Side-chain changes in a minibinder against a ribonuclease 3 domain

The target was the DRBM domain of ribonuclease 3 from Azobacteroides pseudotrichonymphae genomovar. CFP2.

Target sequence: NFKSKLFEWCQKHKILLQFQTLENFTDNNRNVVFQIQALLNNHIAGIGIGYSKRESQQHASQMTWRKIRT

Starting binder: MSEEELEELEPSEEEAKIALRLGAKRLRTAIRGADEYLAEELRYLAELLKKGEISEEEFKRELKRYTRLYSARRRNYARYLRIFLKVVKEELKQ

Computed backbone of the complex, before any changes:
């Protein structure tokens, strides 16, 4: 679980982790698409996309984790 | 409703405000960003497939899912760019 992993890493390093919802939109099947950005100490670190807020947070955490581990 | 019919509808006041606030430069960047993020997801999924961490079935399913998600993002911002250009063009006719 990338969200839990990122949260634990941020706690260890005393970094403030926040999630902020960006503008929602629909796909061509009228499903709502969520975009959420992860912020580390108020800096944009990763942006996630998905069909739920939870999925988008997970994806944003995954994208952020990829950057940290690269 | 077809995409052509949607493009001919007048934008709402709120849609016009969003398009004008973002501007052509940010909208073009967001459109390119959708293509770039999809490419990144494809590379990541391909690596997982090569490592045996996902099956071909899982690869196809995730590829289709991300293609749909990023196509929706691209379409959303492409629509706002068209709105921006229409609003500016109408203002220049004054």
């Amino acid at each position: 679980n990338f969200k839990s992993k990122l949260f634990e890493w941020c706690q260890k390093h005393k970094i403030l982790l926040q999630f902020q919802t960006l503008e929602n939109f629909t796909d061509n099947n009228r499903n709502v698409v969520f975009q959420i950005q992860a912020l580390l100490n108020n800096h944009i670190a990763g942006i996630g996309i998905g069909y739920s807020k939870r999925e988008s947070q997970q994806h944003a955490s995954q994208m952020t984790w990829r950057k940290i581990r690269t | 409703m077809s995409e052509e019919e949607l493009e001919e509808l007048e934008p709402s006041e709120e849609e016009a405000k969003i398009a004008l606030r973002l501007g052509a430069k940010r909208l073009r960047t967001a459109i390119r960003g959708a293509d770039e993020y999809l490419a990144e997801e494809l590379r990541y999924l391909a690596e997982l497939l090569k490592k045996g961490e996902i099956s071909e079935e899982e690869f196809k399913r995730e590829l289709k899912r991300y293609t749909r998600l990023y196509s929706a993002r691209r379409r959303n911002y492409a629509r706002y760019l068209r709105i921006f250009l229409k609003v500016v063009k109408e203002e220049l006719k004054q």

Every structure and every shift in binding was predicted rather than measured.

The first candidate, E40Y+A72S, was predicted to bind far worse than the starting design, which remained the baseline. Binder E40 in helix 3 had only grazed target M63, while A72 in helix 4 had rested against target F25 and D27. The variant could not be placed reliably. Added bulk at 40 or a hydroxyl beside the target's aromatic ring may have been responsible.

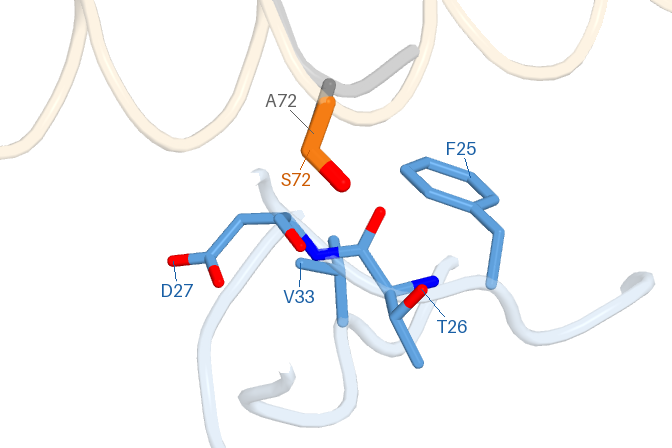
A72S overlaid on the earlier pose near target F25, T26, D27 and V33, with the old side chain gray, the new one orange and target residues blue. In every panel, a dashed line is a polar contact in that particular model; the text follows the consensus of the predictions, so the two can differ.

For Y44Q+L69Q, the modelled binding outlook was strongly negative. Binder Y44 in helix 3 had lain against target R66, and L69 in helix 4 had covered the target's strand residues V33, I49, G50 and Y51. No dependable pose emerged. Polar glutamine was plausibly a poor substitute for either the ring or the hydrophobic leucine.

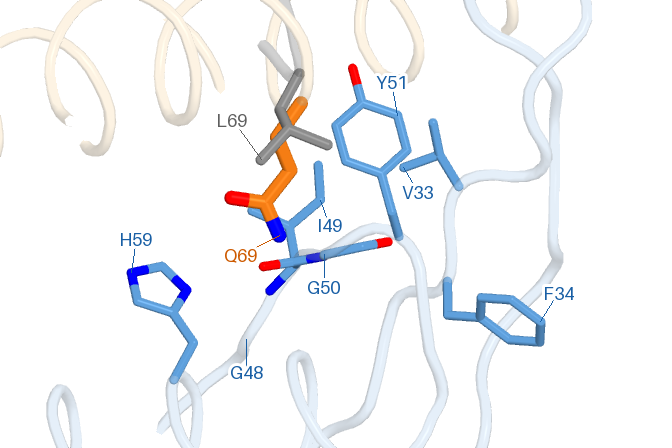
L69Q overlaid on the earlier pose near target V33, I49, G50 and Y51.

Against this target, R75Q+K93E was computed to be highly favorable, and it became the baseline. Both changes lay in binder helix 4. Residue 75 skimmed target N28 before and after, and residue 93 had no lasting contact, so the contacts did not explain the gain. A more negative binder might suit the lysine-rich target.

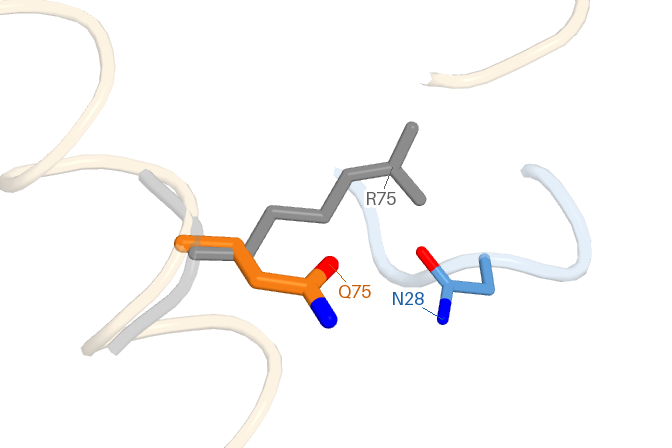
R75Q beside target N28.

The predicted effect of Y70F+Q75R was very unfavorable for binding, and the pair was dropped. Binder F70 in helix 4 kept the tyrosine's contact with target I49 and added H59, R75 hydrogen-bonded to target N28, and binder Y37 gained packing against target M63. However, binder Y66 lost its packing with target I49 and its hydrogen bond to H59, which may have outweighed those additions.

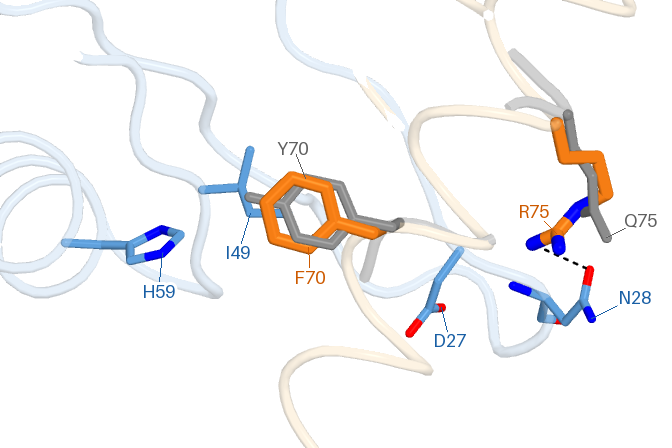
Y70F+Q75R with target D27, N28, I49 and H59.

Binding-wise, the E40Q+Y44N variant was predicted to be severely impaired. Binder E40 had been at the fringe of target M63 and R66, with Y44 packed against that arginine, and the variant had no trustworthy pose. Removing both a negative charge and an aromatic face probably left a poorer setting for the target's cationic side chain.

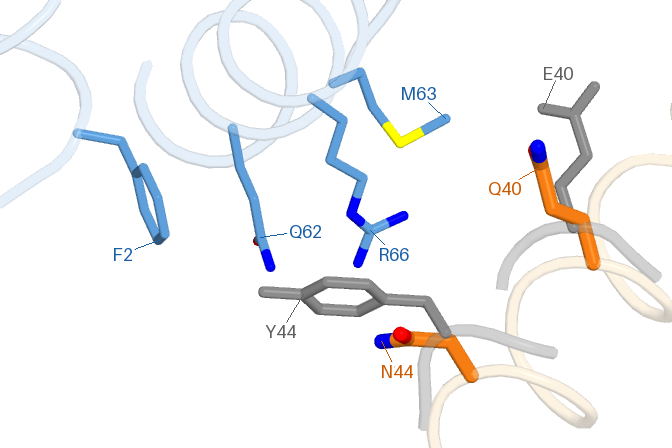
E40Q+Y44N with target F2, Q62, M63 and R66.

For A30K, in binder helix 3, the computed binding outlook was positive, and the change was carried forward. Neither alanine nor lysine made a persistent target contact, leaving the gain unexplained. Because it added positive charge, the result argued against a simple preference for a more negative binder.

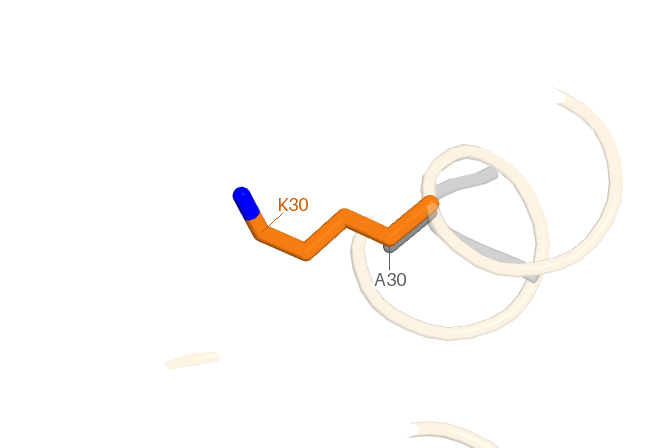
A30K, with no target residue close enough to draw.

L63S, in binder helix 4, was predicted to have essentially no effect on binding and was not retained. Neither side chain steadily engaged the target, which may be why a small polar residue could replace a hydrophobic one.

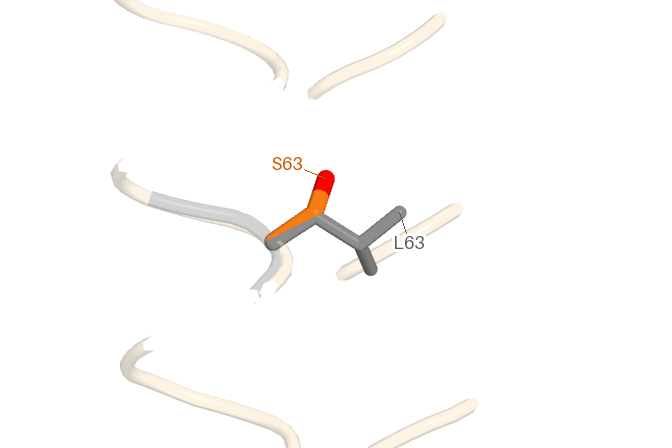
L63S, with no target residue within drawing range.

The modelled effect of E41R+R73A was strongly unfavorable for binding. Binder E41 in helix 3 had hydrogen-bonded to target H59 and formed a salt bridge with R66. Arginine instead leaned on target H59 and bonded to Q62, while binder E40 took over the bridge. In helix 4, A73 still met target F25 but lacked the arginine's hydrogen bond to Q35. Binder Y44 and Y66 also lost packing with target R66 and I49, respectively, and binder Y77 lost its bond to target E23. Charge reversal, truncation or both could have unsettled this network.

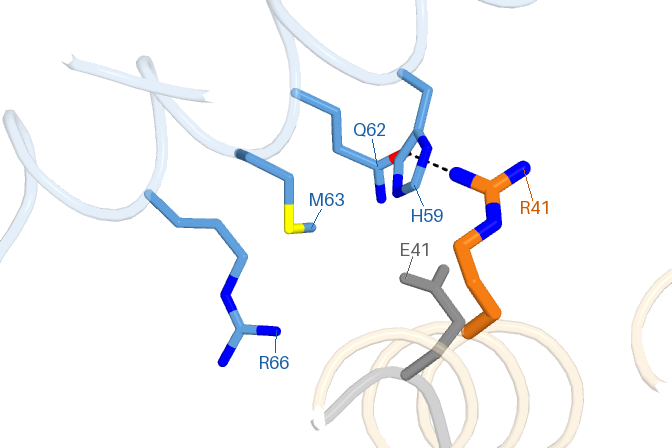
E41R among target H59, Q62, M63 and R66.

In binding terms, the R68Q variant was predicted to be about unchanged, and the baseline stood. Binder R68 in helix 4 had brushed target D27, N29 and Y51, whereas glutamine brushed only Y51. Such marginal contacts apparently contributed little.

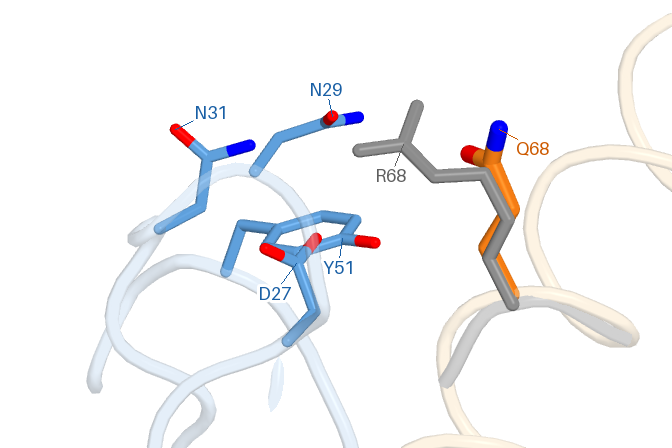
R68Q near target D27, N29, N31 and Y51.

For R65K+Q75R, the predicted binding outlook was positive, and both changes entered the baseline. Binder K65 in helix 4 preserved the salt bridge to target E55 and added packing against Y51, as lysine's methylene chain can against a ring. The restored R75 went beyond glutamine's glancing contact, hydrogen-bonding to target N28 and the backbone of T26. Either change could have helped, although Q75R had not been enough to improve the candidate carrying Y70F.

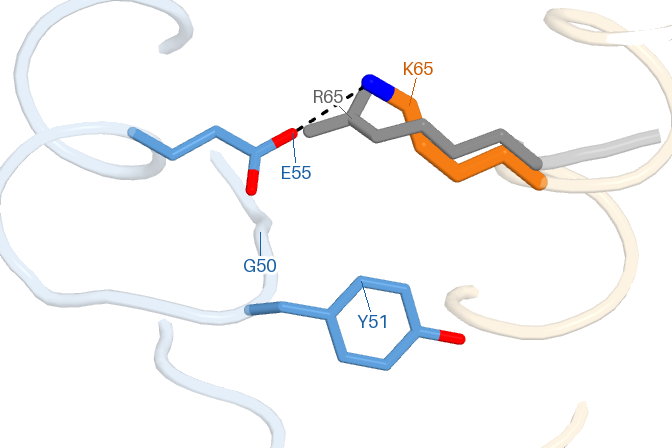
R65K with target G50, Y51 and E55.

Against the target, R73V was computed to be unfavorable. Valine touched target Q35 but could not reproduce the arginine's hydrogen bond to it, and binder Y77 lost its packing with target E23. This suggested that position 73 benefited from a long hydrogen-bond donor, consistent with the earlier candidate containing R73A.

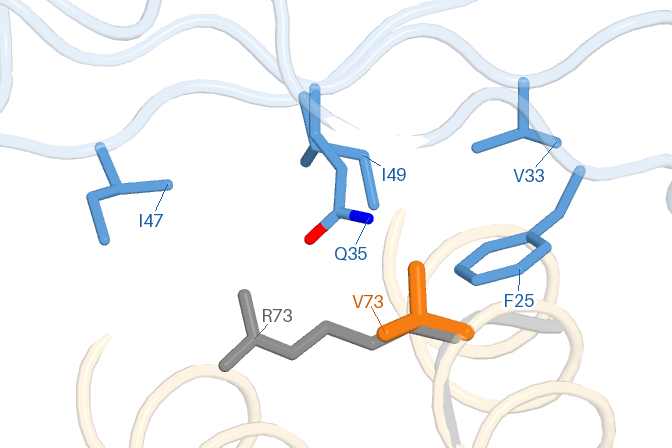
R73V with target F25, V33, Q35, I47 and I49.

The predicted effect of L69Y was highly unfavorable for binding. Leucine had fitted against target V33, I49, G50 and Y51, whereas the tyrosine variant found no convincing placement. Together with the candidate containing L69Q, this suggested that the patch suited a moderately sized aliphatic group better than a larger or more polar one.

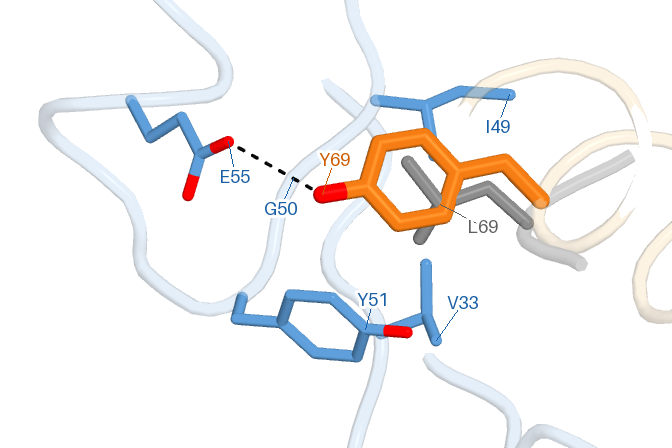
L69Y with target V33, I49, G50, Y51 and E55.

Binding-wise, the Y66F+Y70F variant was modelled as greatly impaired. Both tyrosines in binder helix 4 had contacted target I49, and Y66 had also met target H59. Although the rings were retained, the pose became uncertain. At least one hydroxyl therefore seemed important, for reasons the baseline's packing contacts did not reveal.

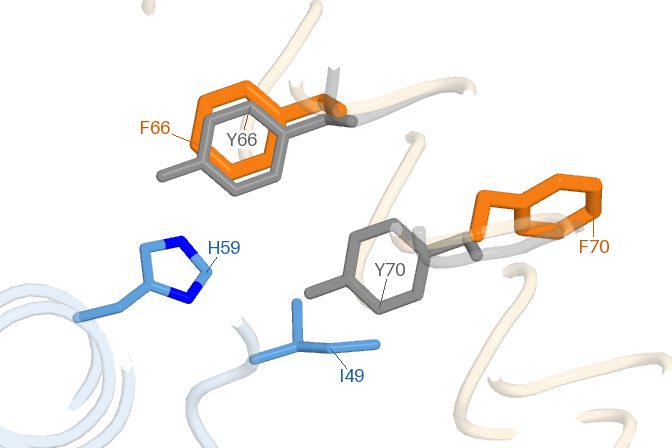
Y66F+Y70F overlaid on the earlier pose beside target I49 and H59.

For Y66F+R68V, the computed binding outlook was negative. Binder F66 maintained the tyrosine's packing with target I49 and H59, while V68 settled against target D27 in place of arginine's light contacts. The missing hydroxyl could have been costly, as could a helix-disfavoring, nonpolar valine beside a carboxylate. The pairing did not distinguish them.

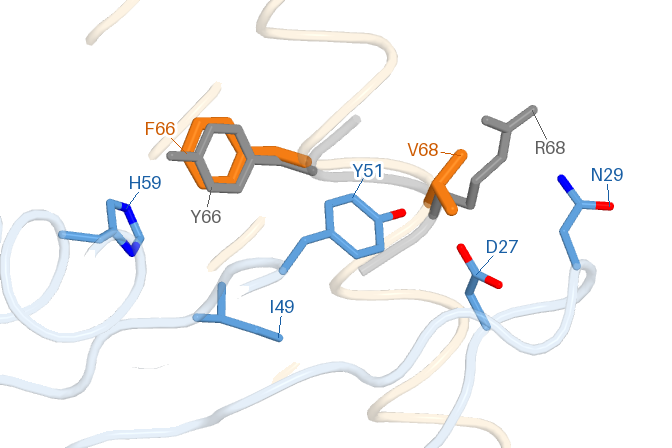
Y66F+R68V with target D27, N29, I49, Y51 and H59.

Y70I was predicted to be very unfavorable against the target. The binder's tyrosine had rested on target I49, and the isoleucine variant yielded no reliable pose. Since both candidates containing Y70F had also fared badly, hydrophobicity alone seemed insufficient here, and tyrosine's reach and hydroxyl may both have mattered.

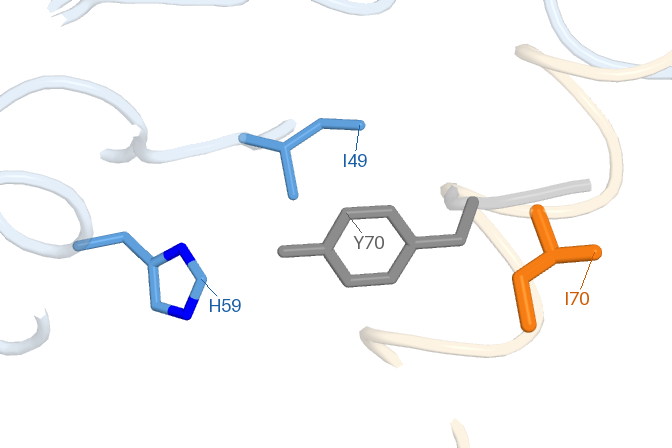
Y70I overlaid on the earlier pose beside target I49 and H59.

The computed effect of R21K+R68Q was roughly neutral for binding, and neither change was kept. Binder R21 in helix 2 had formed a salt bridge with target E23 that lysine did not sustain, while Q68 again retained only a faint contact with target Y51. The bridge appeared dispensable, as solvent-exposed ion pairs often are.

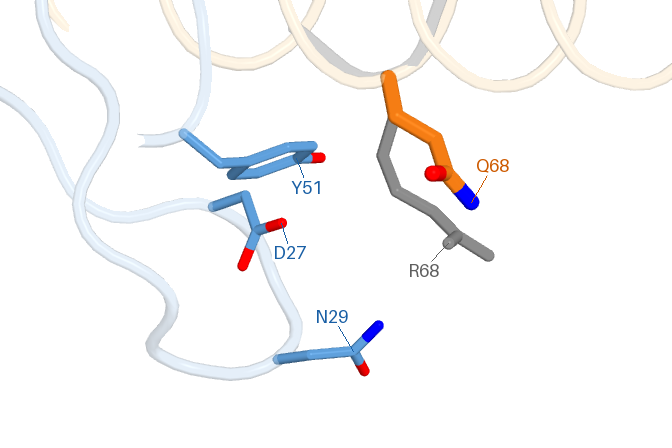
R68Q near target D27, N29 and Y51.

In binding terms, the Y37D variant was predicted to be heavily impaired. Binder Y37 in helix 3 had covered target I47, but aspartate held no stable contact. Binder Y77 also lost its interactions with target E23 and F25. New packing of binder A72 against target F25, and of binder R73 against target Q35 and I49, did not compensate. A short, charged group was probably ill suited to the nonpolar surface that tyrosine had reached.

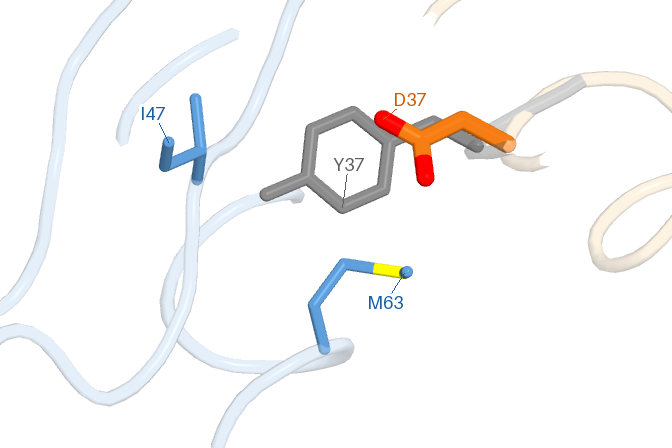
Y37D near target I47 and M63.

For K65D+Y77R, the modelled binding outlook was strongly negative. Binder K65 had paired with target E55 and lain against Y51, while Y77 in helix 4 had hydrogen-bonded to target E23 and Q35 and packed with E23 and F25. The variant could not be positioned with confidence. Repulsion between aspartate and target E55, loss of the ring at 77, or both were plausible causes.

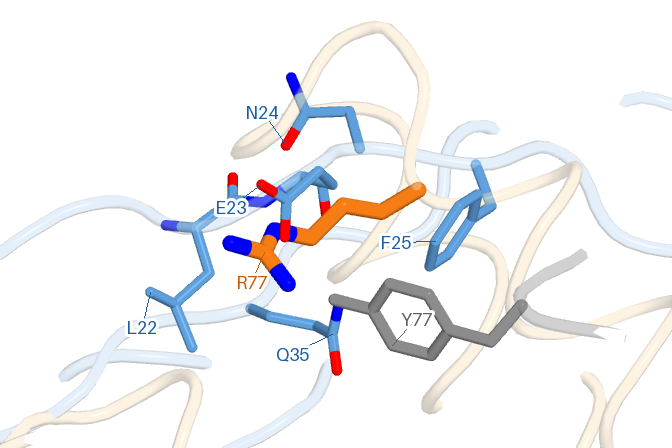
Y77R overlaid on the earlier pose near target E23, F25 and Q35.

The best design overall carried A30K+R65K+K93E, with position 75 returned to its original arginine. It was predicted to bind far better than the start, and its interface was modelled with confidence.

Final binder: MSEEELEELEPSEEEAKIALRLGAKRLRTKIRGADEYLAEELRYLAELLKKGEISEEEFKRELKKYTRLYSARRRNYARYLRIFLKVVKEELEQ

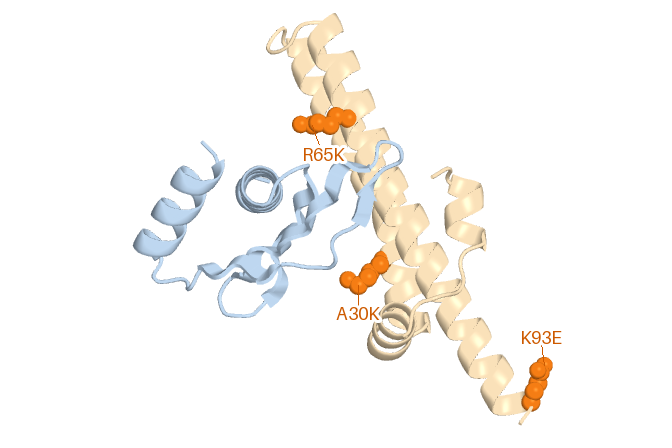
The whole final complex, with the target pale blue, the binder pale orange and side chains differing from the start as orange spheres.

Overall, the predictions favored a binder that covered the target's strands with leucine at 69 and tyrosines at 37 and 70, and offered arginine at 73 to target Q35. Single changes supported each of these preferences. Paired changes pointed, less decisively, to binder Y66 against target I49 and H59, binder Y77 against target E23 and F25, and a small alanine at 72. They also favored binder E41 and Y44 beside target R66, and lysine at 65 beside target E55 in combination with arginine at 75. Binder K30 helped without a steady contact, E93 was tested only in a pair, and positions 21, 63 and 68 tolerated lysine, serine and glutamine, respectively. The predictions disfavored added bulk or polarity at 69, shortening of 73, charge reversal at 41 or 65, and replacement of the interface tyrosines tested, even by phenylalanine at 66 and 70.